The target was a DUF1525 domain-containing protein from Gilvimarinus.

Target sequence: MAVLTLTSCSAIAQKNVSVEVFYRSTMHSEPQSRVPGADITLWNLDKPKLIKRQKPSITGTERVVREKVSDWLASAEGKAHLAAARESYRGFGQAMRYRIKKVPAIVLDGRQVVYGTTNVRKALLIYRGKQ

Starting minibinder sequence: MSLDKLKKELKALVKKVKKRIEEYFKDDDDDDVDYLDEILDSVKDIDEEPKKPKSPAAIELLIRLIIQFDETLAKIPKGTKLPVIEV

Predicted complex (target, then binder):
């Protein structure tokens, strides 16, 4: 008899909104990654450039350079660099998937794009106001 | 493999990546992709650096990285246009 009232109250609990923020660290401050009511993913579209700059400087004759590159690629550091480069491309992939054409941009629940801001709280207010 | 052959392979690969991105957006009207040039520059900037890796081994490494990038792009399904708000 008392069970029905508890079930009604819990059905009002809000679900977190999936929020994907597209930005470029050369142009924008890093967006907030923690906002109540949001599951946030940050996509820095400058990340591939930053990863490329982390390559070691390798100089010498062709024979020396070839040997050093081979050694680096076989090393734990070289393998981690290639994995980081691959991971850094995912932001471009997500931007293309949502047909994002400019940054900054915020995608909410994969259903709504808000251009011109990295402010997740503002984007949430807009998104929920349109619901 | 000769330096000239590797340079040709690198240029062809960059052109392939550019074509894939352009074809992805070719149905879109009027809107430029403002980060497209930055994507292409991040892929091809070593090709245009006069003092940076001119050795075959360094070009082979760059080719490997660009292949990884192109493989990532090739897997992306073309999405539906979403409603937009500009602030």
């Amino acid at each position: 008899m008392a069970v029905l009232t508890l079930t009604s109250c819990s059905a009002i609990a809000q679900k977190n909104v999936s929020v994907e923020v597209f930005y470029r660290s050369t142009m924008h401050s890093e967006p907030q990654s923690r906002v109540p009511g949001a599951d946030i993913t940050l996509w820095n579209l400058d990340k591939p450039k930053l990863i490329k700059r982390q390559k070691p400087s390798i100089t010498g004759t062709e024979r020396v350079v070839r040997e050093k590159v081979s050694d680096w690629l076989a090393s734990a550091e070289g393998k981690a660099h290639l994995a980081a480069a691959r991971e850094s491309y995912r932001g471009f992939g997500q931007a293309m998937r949502y047909r994002i054409k400019k940054v900054p941009a915020i995608v909410l629940d994969g259903r709504q794009v808000v251009y011109g801001t990295t402010n997740v709280r503002k984007a949430l207010l807009i998104y929920r106001g349109k619901q | 493999m000769s330096l000239d052959k590797l340079k040709k392979e690198l240029k062809a690969l960059v052109k392939k990546v550019k074509k894939r991105i352009e074809e992805y957006f070719k149905d879109d009207d009027d809107d430029d992709v403002d980060y497209l040039d930055e994507i292409l520059d991040s892929v091809k900037d070593i090709d245009e650096e006069p003092k940076k890796p001119k050795s075959p081994a360094a070009i082979e490494l760059l080719i490997r990285l660009i292949i990884q990038f192109d493989e990532t792009l090739a897997k992306i399904p073309k999405g539906t246009k979403l409603p937009v708000i500009e602030v």

All structures and binding changes described here were computed, not measured.

The predicted effect of F69S and E86D on binding was detrimental. In the binder's third helix, F69 had rested against target Y89 and F92, and the small, polar serine reached only Y89. On the binder's C-terminal strand, D86 kept the salt bridge to target K102 and the packing on Y115. The lost aromatic contact was the likelier cause, and the starting design remained the reference.

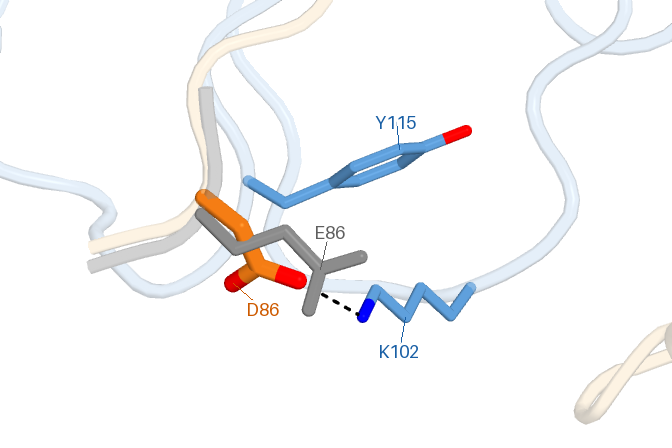
E86D beside target K102 and Y115, with the old side chain gray, the new one orange and target residues blue. Each close-up shows one of several predicted models, with close polar atoms joined by dashes; some don't hold up in repeat predictions, and the text doesn't count them.

The P56T and L65M substitutions, both in the third helix, seemed to do nothing to predicted binding. Threonine kept proline's contact with target E62 and added hydrogen bonds to E62 and R66. Methionine only grazed its neighbors, whereas leucine had packed against target L82. A gain may have offset a loss, or neither mattered much; the pair was not kept.

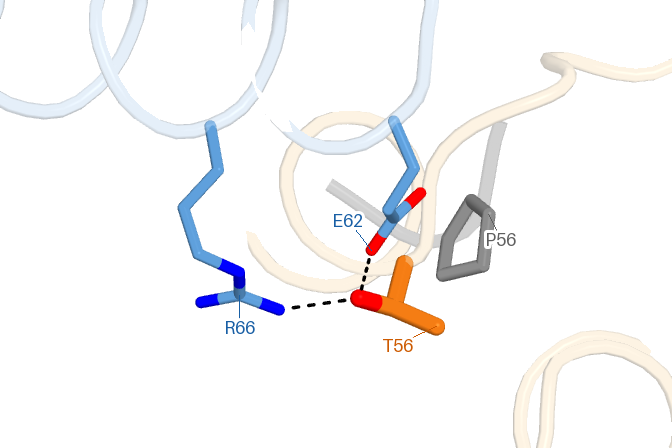
P56T with target E62 and R66.

With D34N and A57G introduced, the binder's predicted affinity rose, and this design became the reference. Loop residue D34 had made a backbone hydrogen bond to target K101 and touched K102, while asparagine made no lasting contact. In the third helix, A57 had sat against target V65, R66 and V69, and glycine merely brushed the valines. Binder D32 took over a salt bridge to target K101 from D28, and binder S42 and I76 gained contacts with target F92 and M96, respectively. Since both substituted positions lost contacts, any benefit was probably indirect.

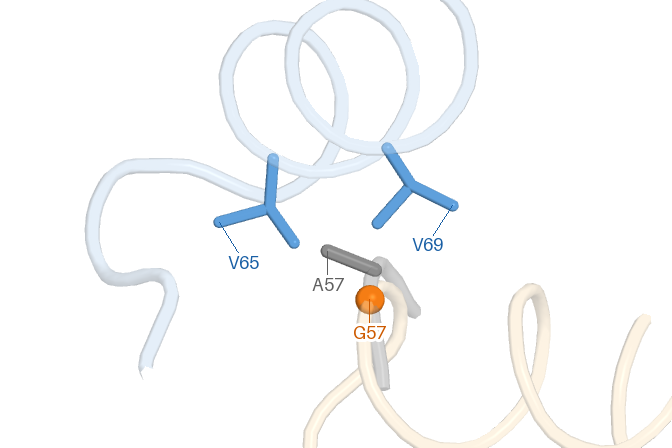
A57G near target V65 and V69, with the old binder laid onto the new pose.

The design with Y24M and I76L was worth a look, because it impaired predicted binding. In the first helix, methionine touched target M96 as tyrosine had. In the loop after the third helix, leucine kept target G93 and M96 but lost R97, and binder T72 came off target Y89. Side-chain shape may matter here as well as hydrophobicity, though neither substitution was tested alone.

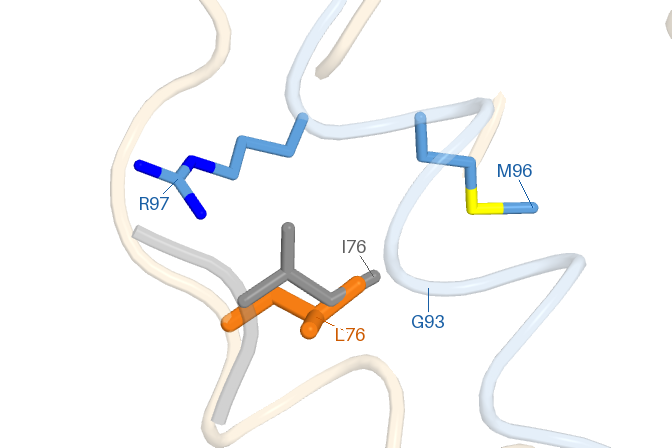
I76L with target G93, M96 and R97.

The predicted affinity of the E60P and I85R variant decreased sharply. Proline removed the third helix's salt bridge to target R66 and its packing there and on V69, and may have distorted the helix. Arginine preserved the binder strand's backbone pairing with target V113 and Y115, but lost the packing on Q112. It also put a positive charge against the hydrophobic target I126, near K130.

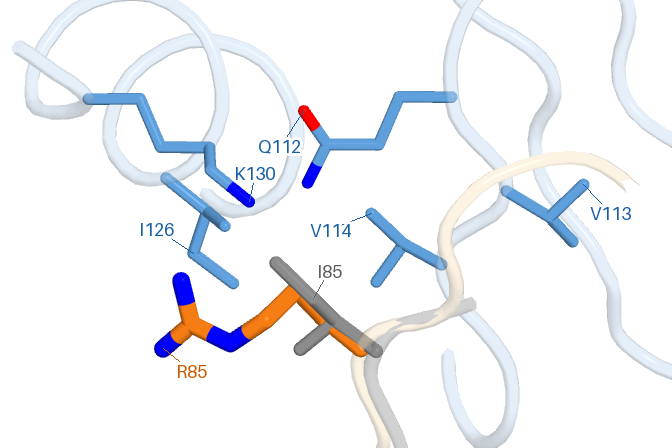
I85R among target Q112, V113, V114, I126 and K130.

The effect of L65F and L82E on modelled binding was strongly detrimental, and the binder adopted a different pose. Just before the binder's strand, L82 had nestled among target Y98, G110, R111 and V113. Glutamate left most of that site and paired with target K130, suggesting that a charge could not stand in for the nonpolar anchor. In the third helix, position 65 exchanged a backbone hydrogen bond to target Y89 for packing on R86, although the new pose made individual effects hard to read.

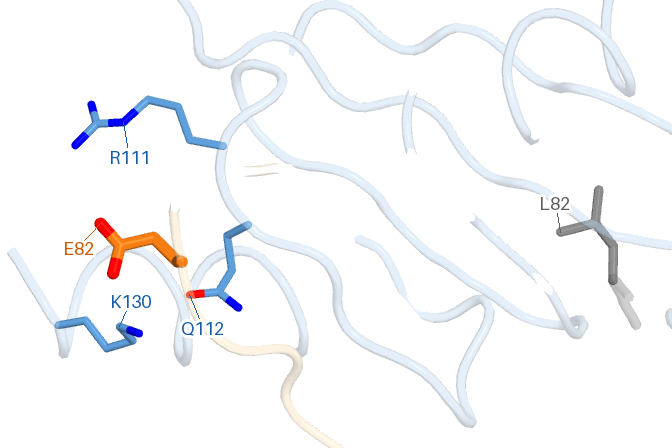
L82E with target R111, Q112 and K130, the old binder laid onto the new pose.

The F69L and G79I substitutions seemed to hurt predicted binding badly, and the pose shifted. Like serine, leucine at 69 kept target Y89 but lost F92. In the loop leading to the strand, isoleucine retained glycine's backbone hydrogen bond to target R99 and added contacts with R97 and Y98, yet binder F25 came off target M96 and D28 lost its salt bridge to R99. The loop may have needed glycine's conformational freedom.

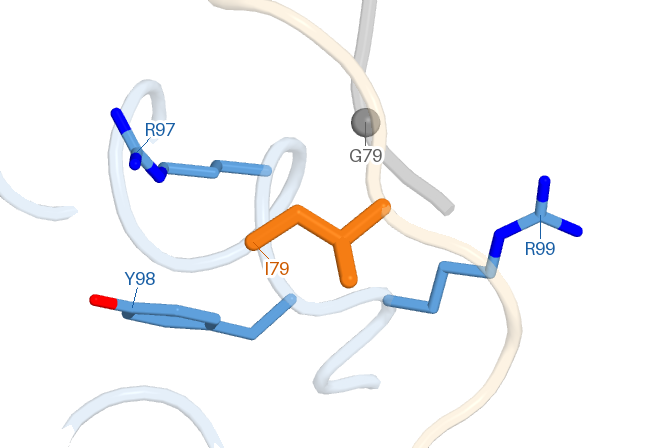
G79I alongside target R97, Y98 and R99.

With F25K and E86D introduced, predicted affinity fell steeply. The first helix's F25 had lain against target M96 and R99, whereas lysine found no stable partner, and binder D28 again lost its salt bridge to R99. D86 once more kept its contacts with target K102 and Y115. That pointed to F25K, which traded a hydrophobic ring for a positive charge beside an arginine, although a cost from the shorter acid could not be excluded.

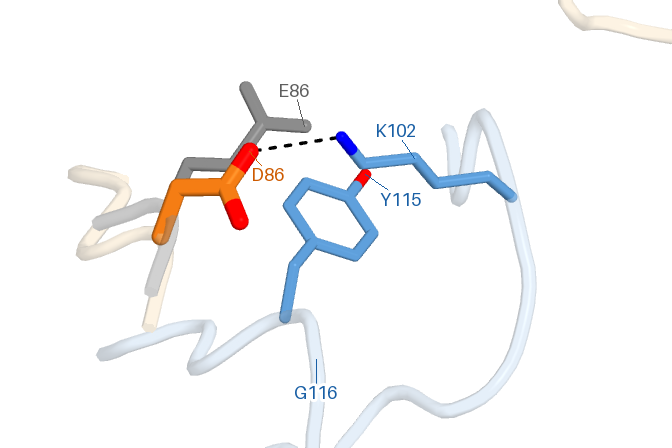
E86D with target K102, Y115 and G116.

The design with E38P and L61Y was worth a look, because it greatly improved predicted binding. Early in the second helix, E38 had only skimmed target R24, whereas proline packed against R24, L45 and F92. Proline is often tolerated in a helix's first turn, and its ring offered a compact nonpolar surface. In the third helix, tyrosine kept leucine's contacts with target K55 and W72, gave up L73, and both packed on and hydrogen-bonded to H81. Binder E49 also gained a salt bridge to target K52. Either substitution could have driven the gain, and both were carried into the new reference.

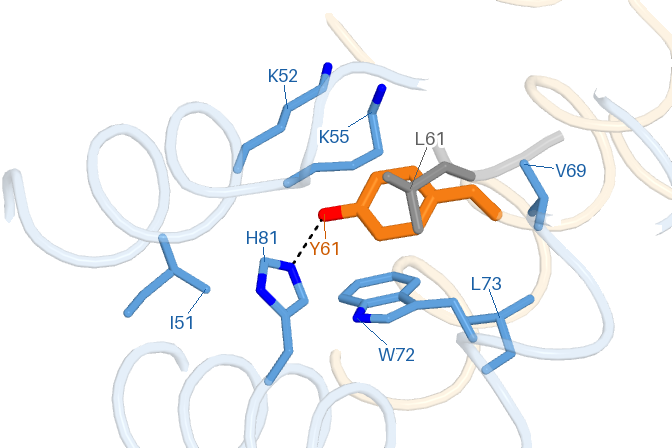
L61Y surrounded by target I51, K52, K55, V69, W72, L73 and H81.

The predicted affinity of the T80P and V84S variant decreased. Loop residue T80 had lightly touched target R97, Y98 and R99, and proline grazed only R99. On the strand, serine kept valine's contact with target Y115 and added V113, while binder I21 and F25 lost packing on target M96 and R99, respectively. Serine's weaker strand preference or a stiffer loop could have been responsible.

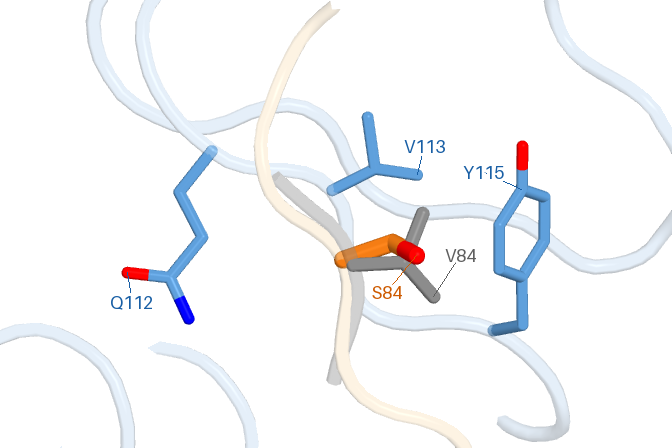
V84S with target Q112, V113 and Y115.

The predicted effect of Y35W and R64P on binding was detrimental. Loop residue Y35 had no steady partner in the reference, and tryptophan reached target M96. Proline at 64 still touched target L73 and L82, so the direct contacts did not explain the decline. Proline in the middle of the third helix would, however, remove a backbone hydrogen bond and could bend it.

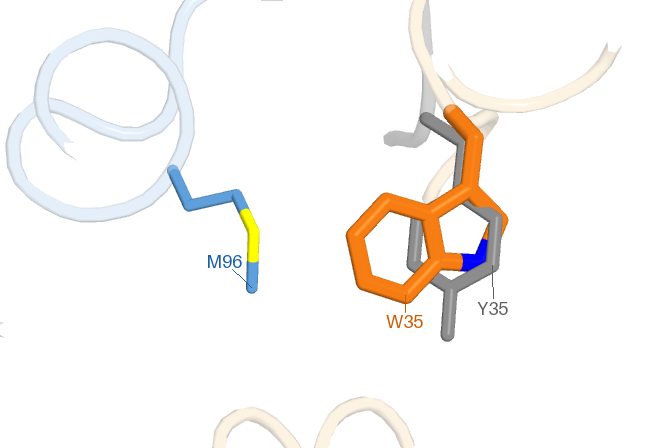
Y35W next to target M96.

The D28V and E86F substitutions seemed to hurt modelled binding. In the loop after the first helix, valine gave up the salt bridge to target R99 and touched K101, although binder D27 took over the pairing with R99. On the strand, phenylalanine stayed against target Y115 but could not pair with K102. Removing two acids from beside this basic loop of the target plausibly cost more than the nonpolar side chains returned.

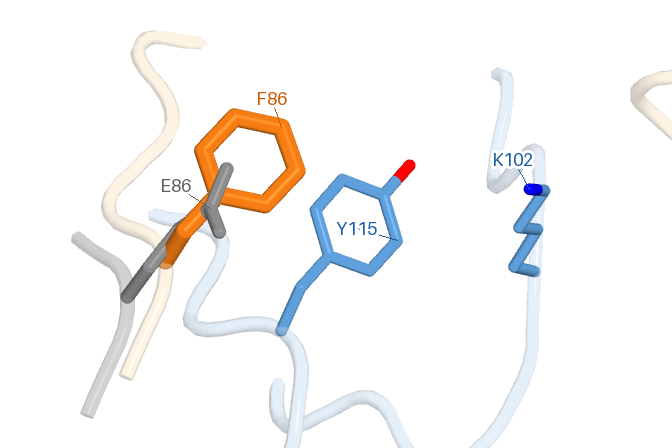
E86F with target K102 and Y115.

With P38D and F69V introduced, predicted affinity fell. Aspartate formed a salt bridge with target R24 and kept F92, but lost proline's contact with L45. Valine at 69 touched only target Y89, repeating the loss of F92 seen with serine and leucine. The new salt bridge apparently could not make up for the reduced hydrophobic packing.

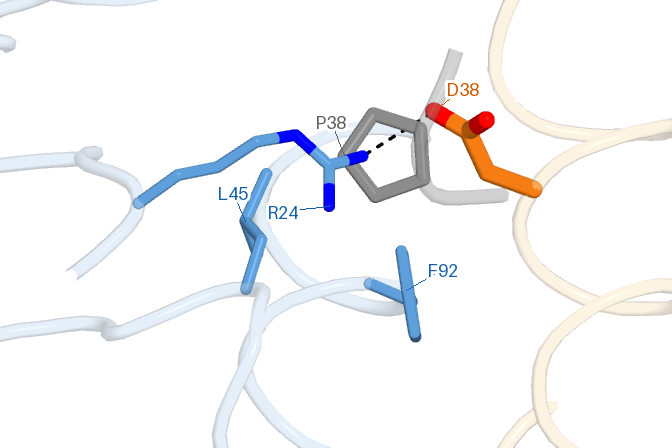
P38D with target R24, L45 and F92.

The design with E60K and Y61K was worth a look, because it severely impaired predicted binding. In the third helix, K60 lost glutamate's contacts with target S70 and L73. K61 gave up tyrosine's packing on target K55, W72 and H81, along with the hydrogen bond, and only brushed L82. Two lysines were probably ill suited to a partly aromatic surface flanked by target K55 and R66.

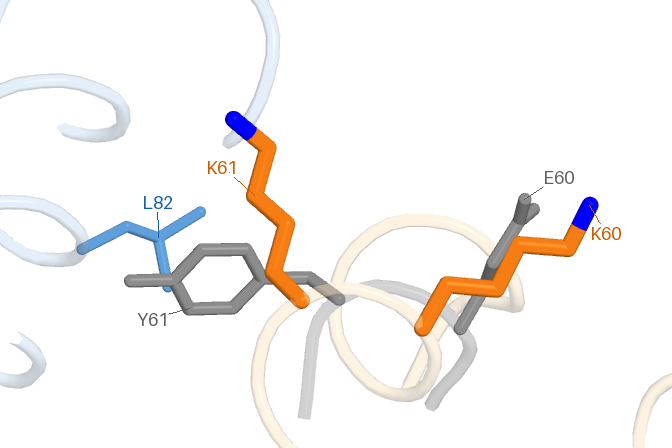
Y61K and E60K with target L82, the old binder laid onto the new pose.

The predicted affinity of the D37E and D45G variant was maintained. In the second helix, D37 had barely reached target R24, while the longer glutamate formed salt bridges with R24 and K49 and touched F92, but also approached the like-charged target D46. Position 45 had no steady contact before or after. Binder I39 and S42 lost their packing on target F92, perhaps cancelling the gains, and the reference was unchanged.

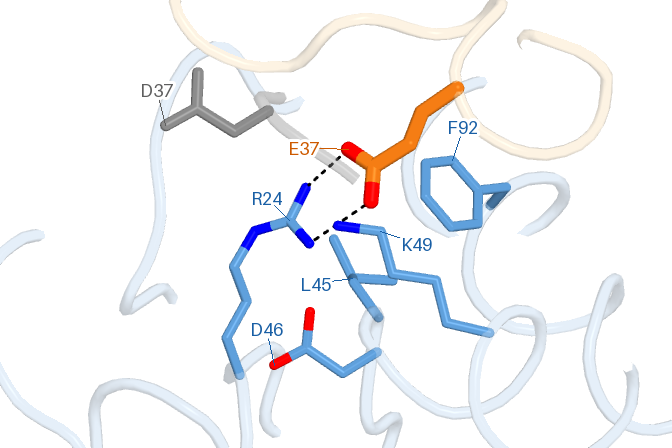
D37E among target R24, L45, D46, K49 and F92.

The effect of I21M and T80Y on predicted binding was detrimental. In the first helix, methionine packed on target M96 as isoleucine had, and Y80 replaced threonine's light loop contacts with a backbone hydrogen bond to target R97. These contacts did not account for the decline, though binder E49, E60 and R64 lost contacts with target K52, S70 and L73, respectively.

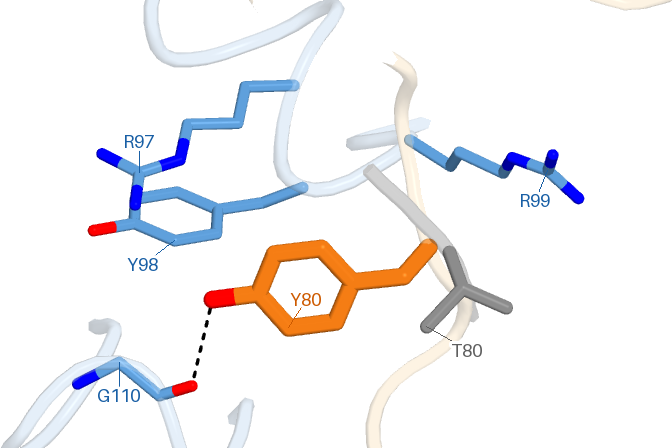
T80Y with target R97, Y98, R99 and G110.

The P77T and I85V substitutions seemed to hurt predicted binding. Loop residue P77 had packed on target R97, which threonine hardly touched. Valine preserved the strand's backbone pairing and its packing on target I126 and K130 but, like arginine earlier, lost Q112. Both substitutions may have loosened the fit, and neither was kept.

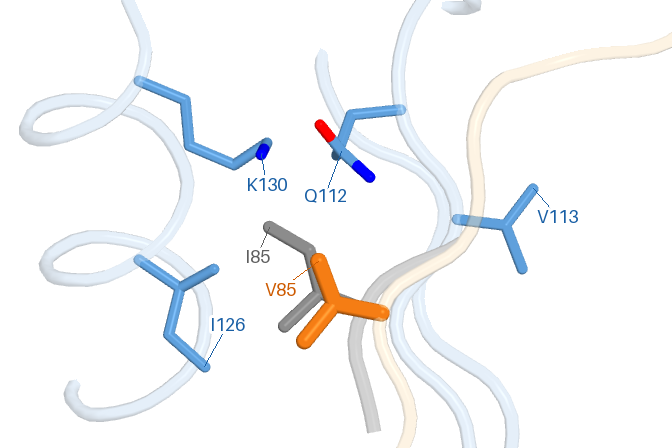
I85V with target Q112, V113, I126 and K130.

The best design overall carried D34N, E38P, A57G and L61Y. It was predicted to bind far better than the starting design, with a confidently modelled interface.

Final sequence: MSLDKLKKELKALVKKVKKRIEEYFKDDDDDDVNYLDPILDSVKDIDEEPKKPKSPGAIEYLIRLIIQFDETLAKIPKGTKLPVIEV

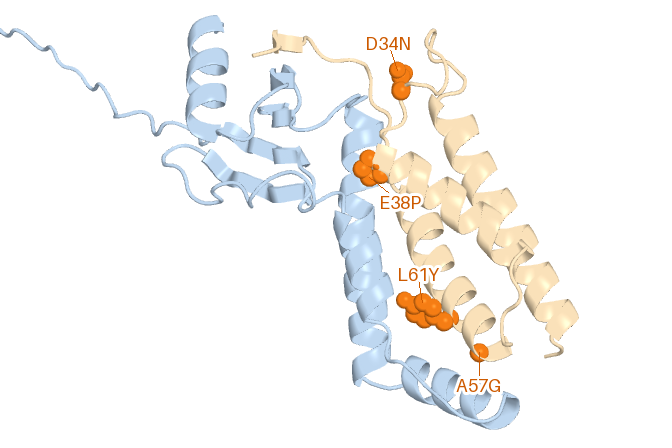
The final complex, with the target pale blue, the binder pale orange and side chains that differ from the start as orange spheres.

Although substitutions were only tested in pairs, the predictions favored broad nonpolar coverage of the target's helices. That meant binder F69 against target Y89 and F92, P38 against L45 and F92, and I21, Y24, F25 and I76 around M96. At binder position 61 they favored tyrosine, whose ring met target W72 and which also hydrogen-bonded to H81. The binder's C-terminal segment paired its backbone with target V113 and Y115, with L82 and I85 as hydrophobic anchors. Acids at binder positions 28 and 86 complemented target R99 and K102. The retained N34 and G57 had no clear direct role.

The predictions argued against smaller side chains at binder position 69, lysines at 25, 60 and 61, charges at 82 and 85, prolines at 60 and 64 within the third helix, and replacing G79 or T80 in the loop before the strand. Extra hydrogen bonds or salt bridges brought no predicted gain in designs that gave up hydrophobic packing.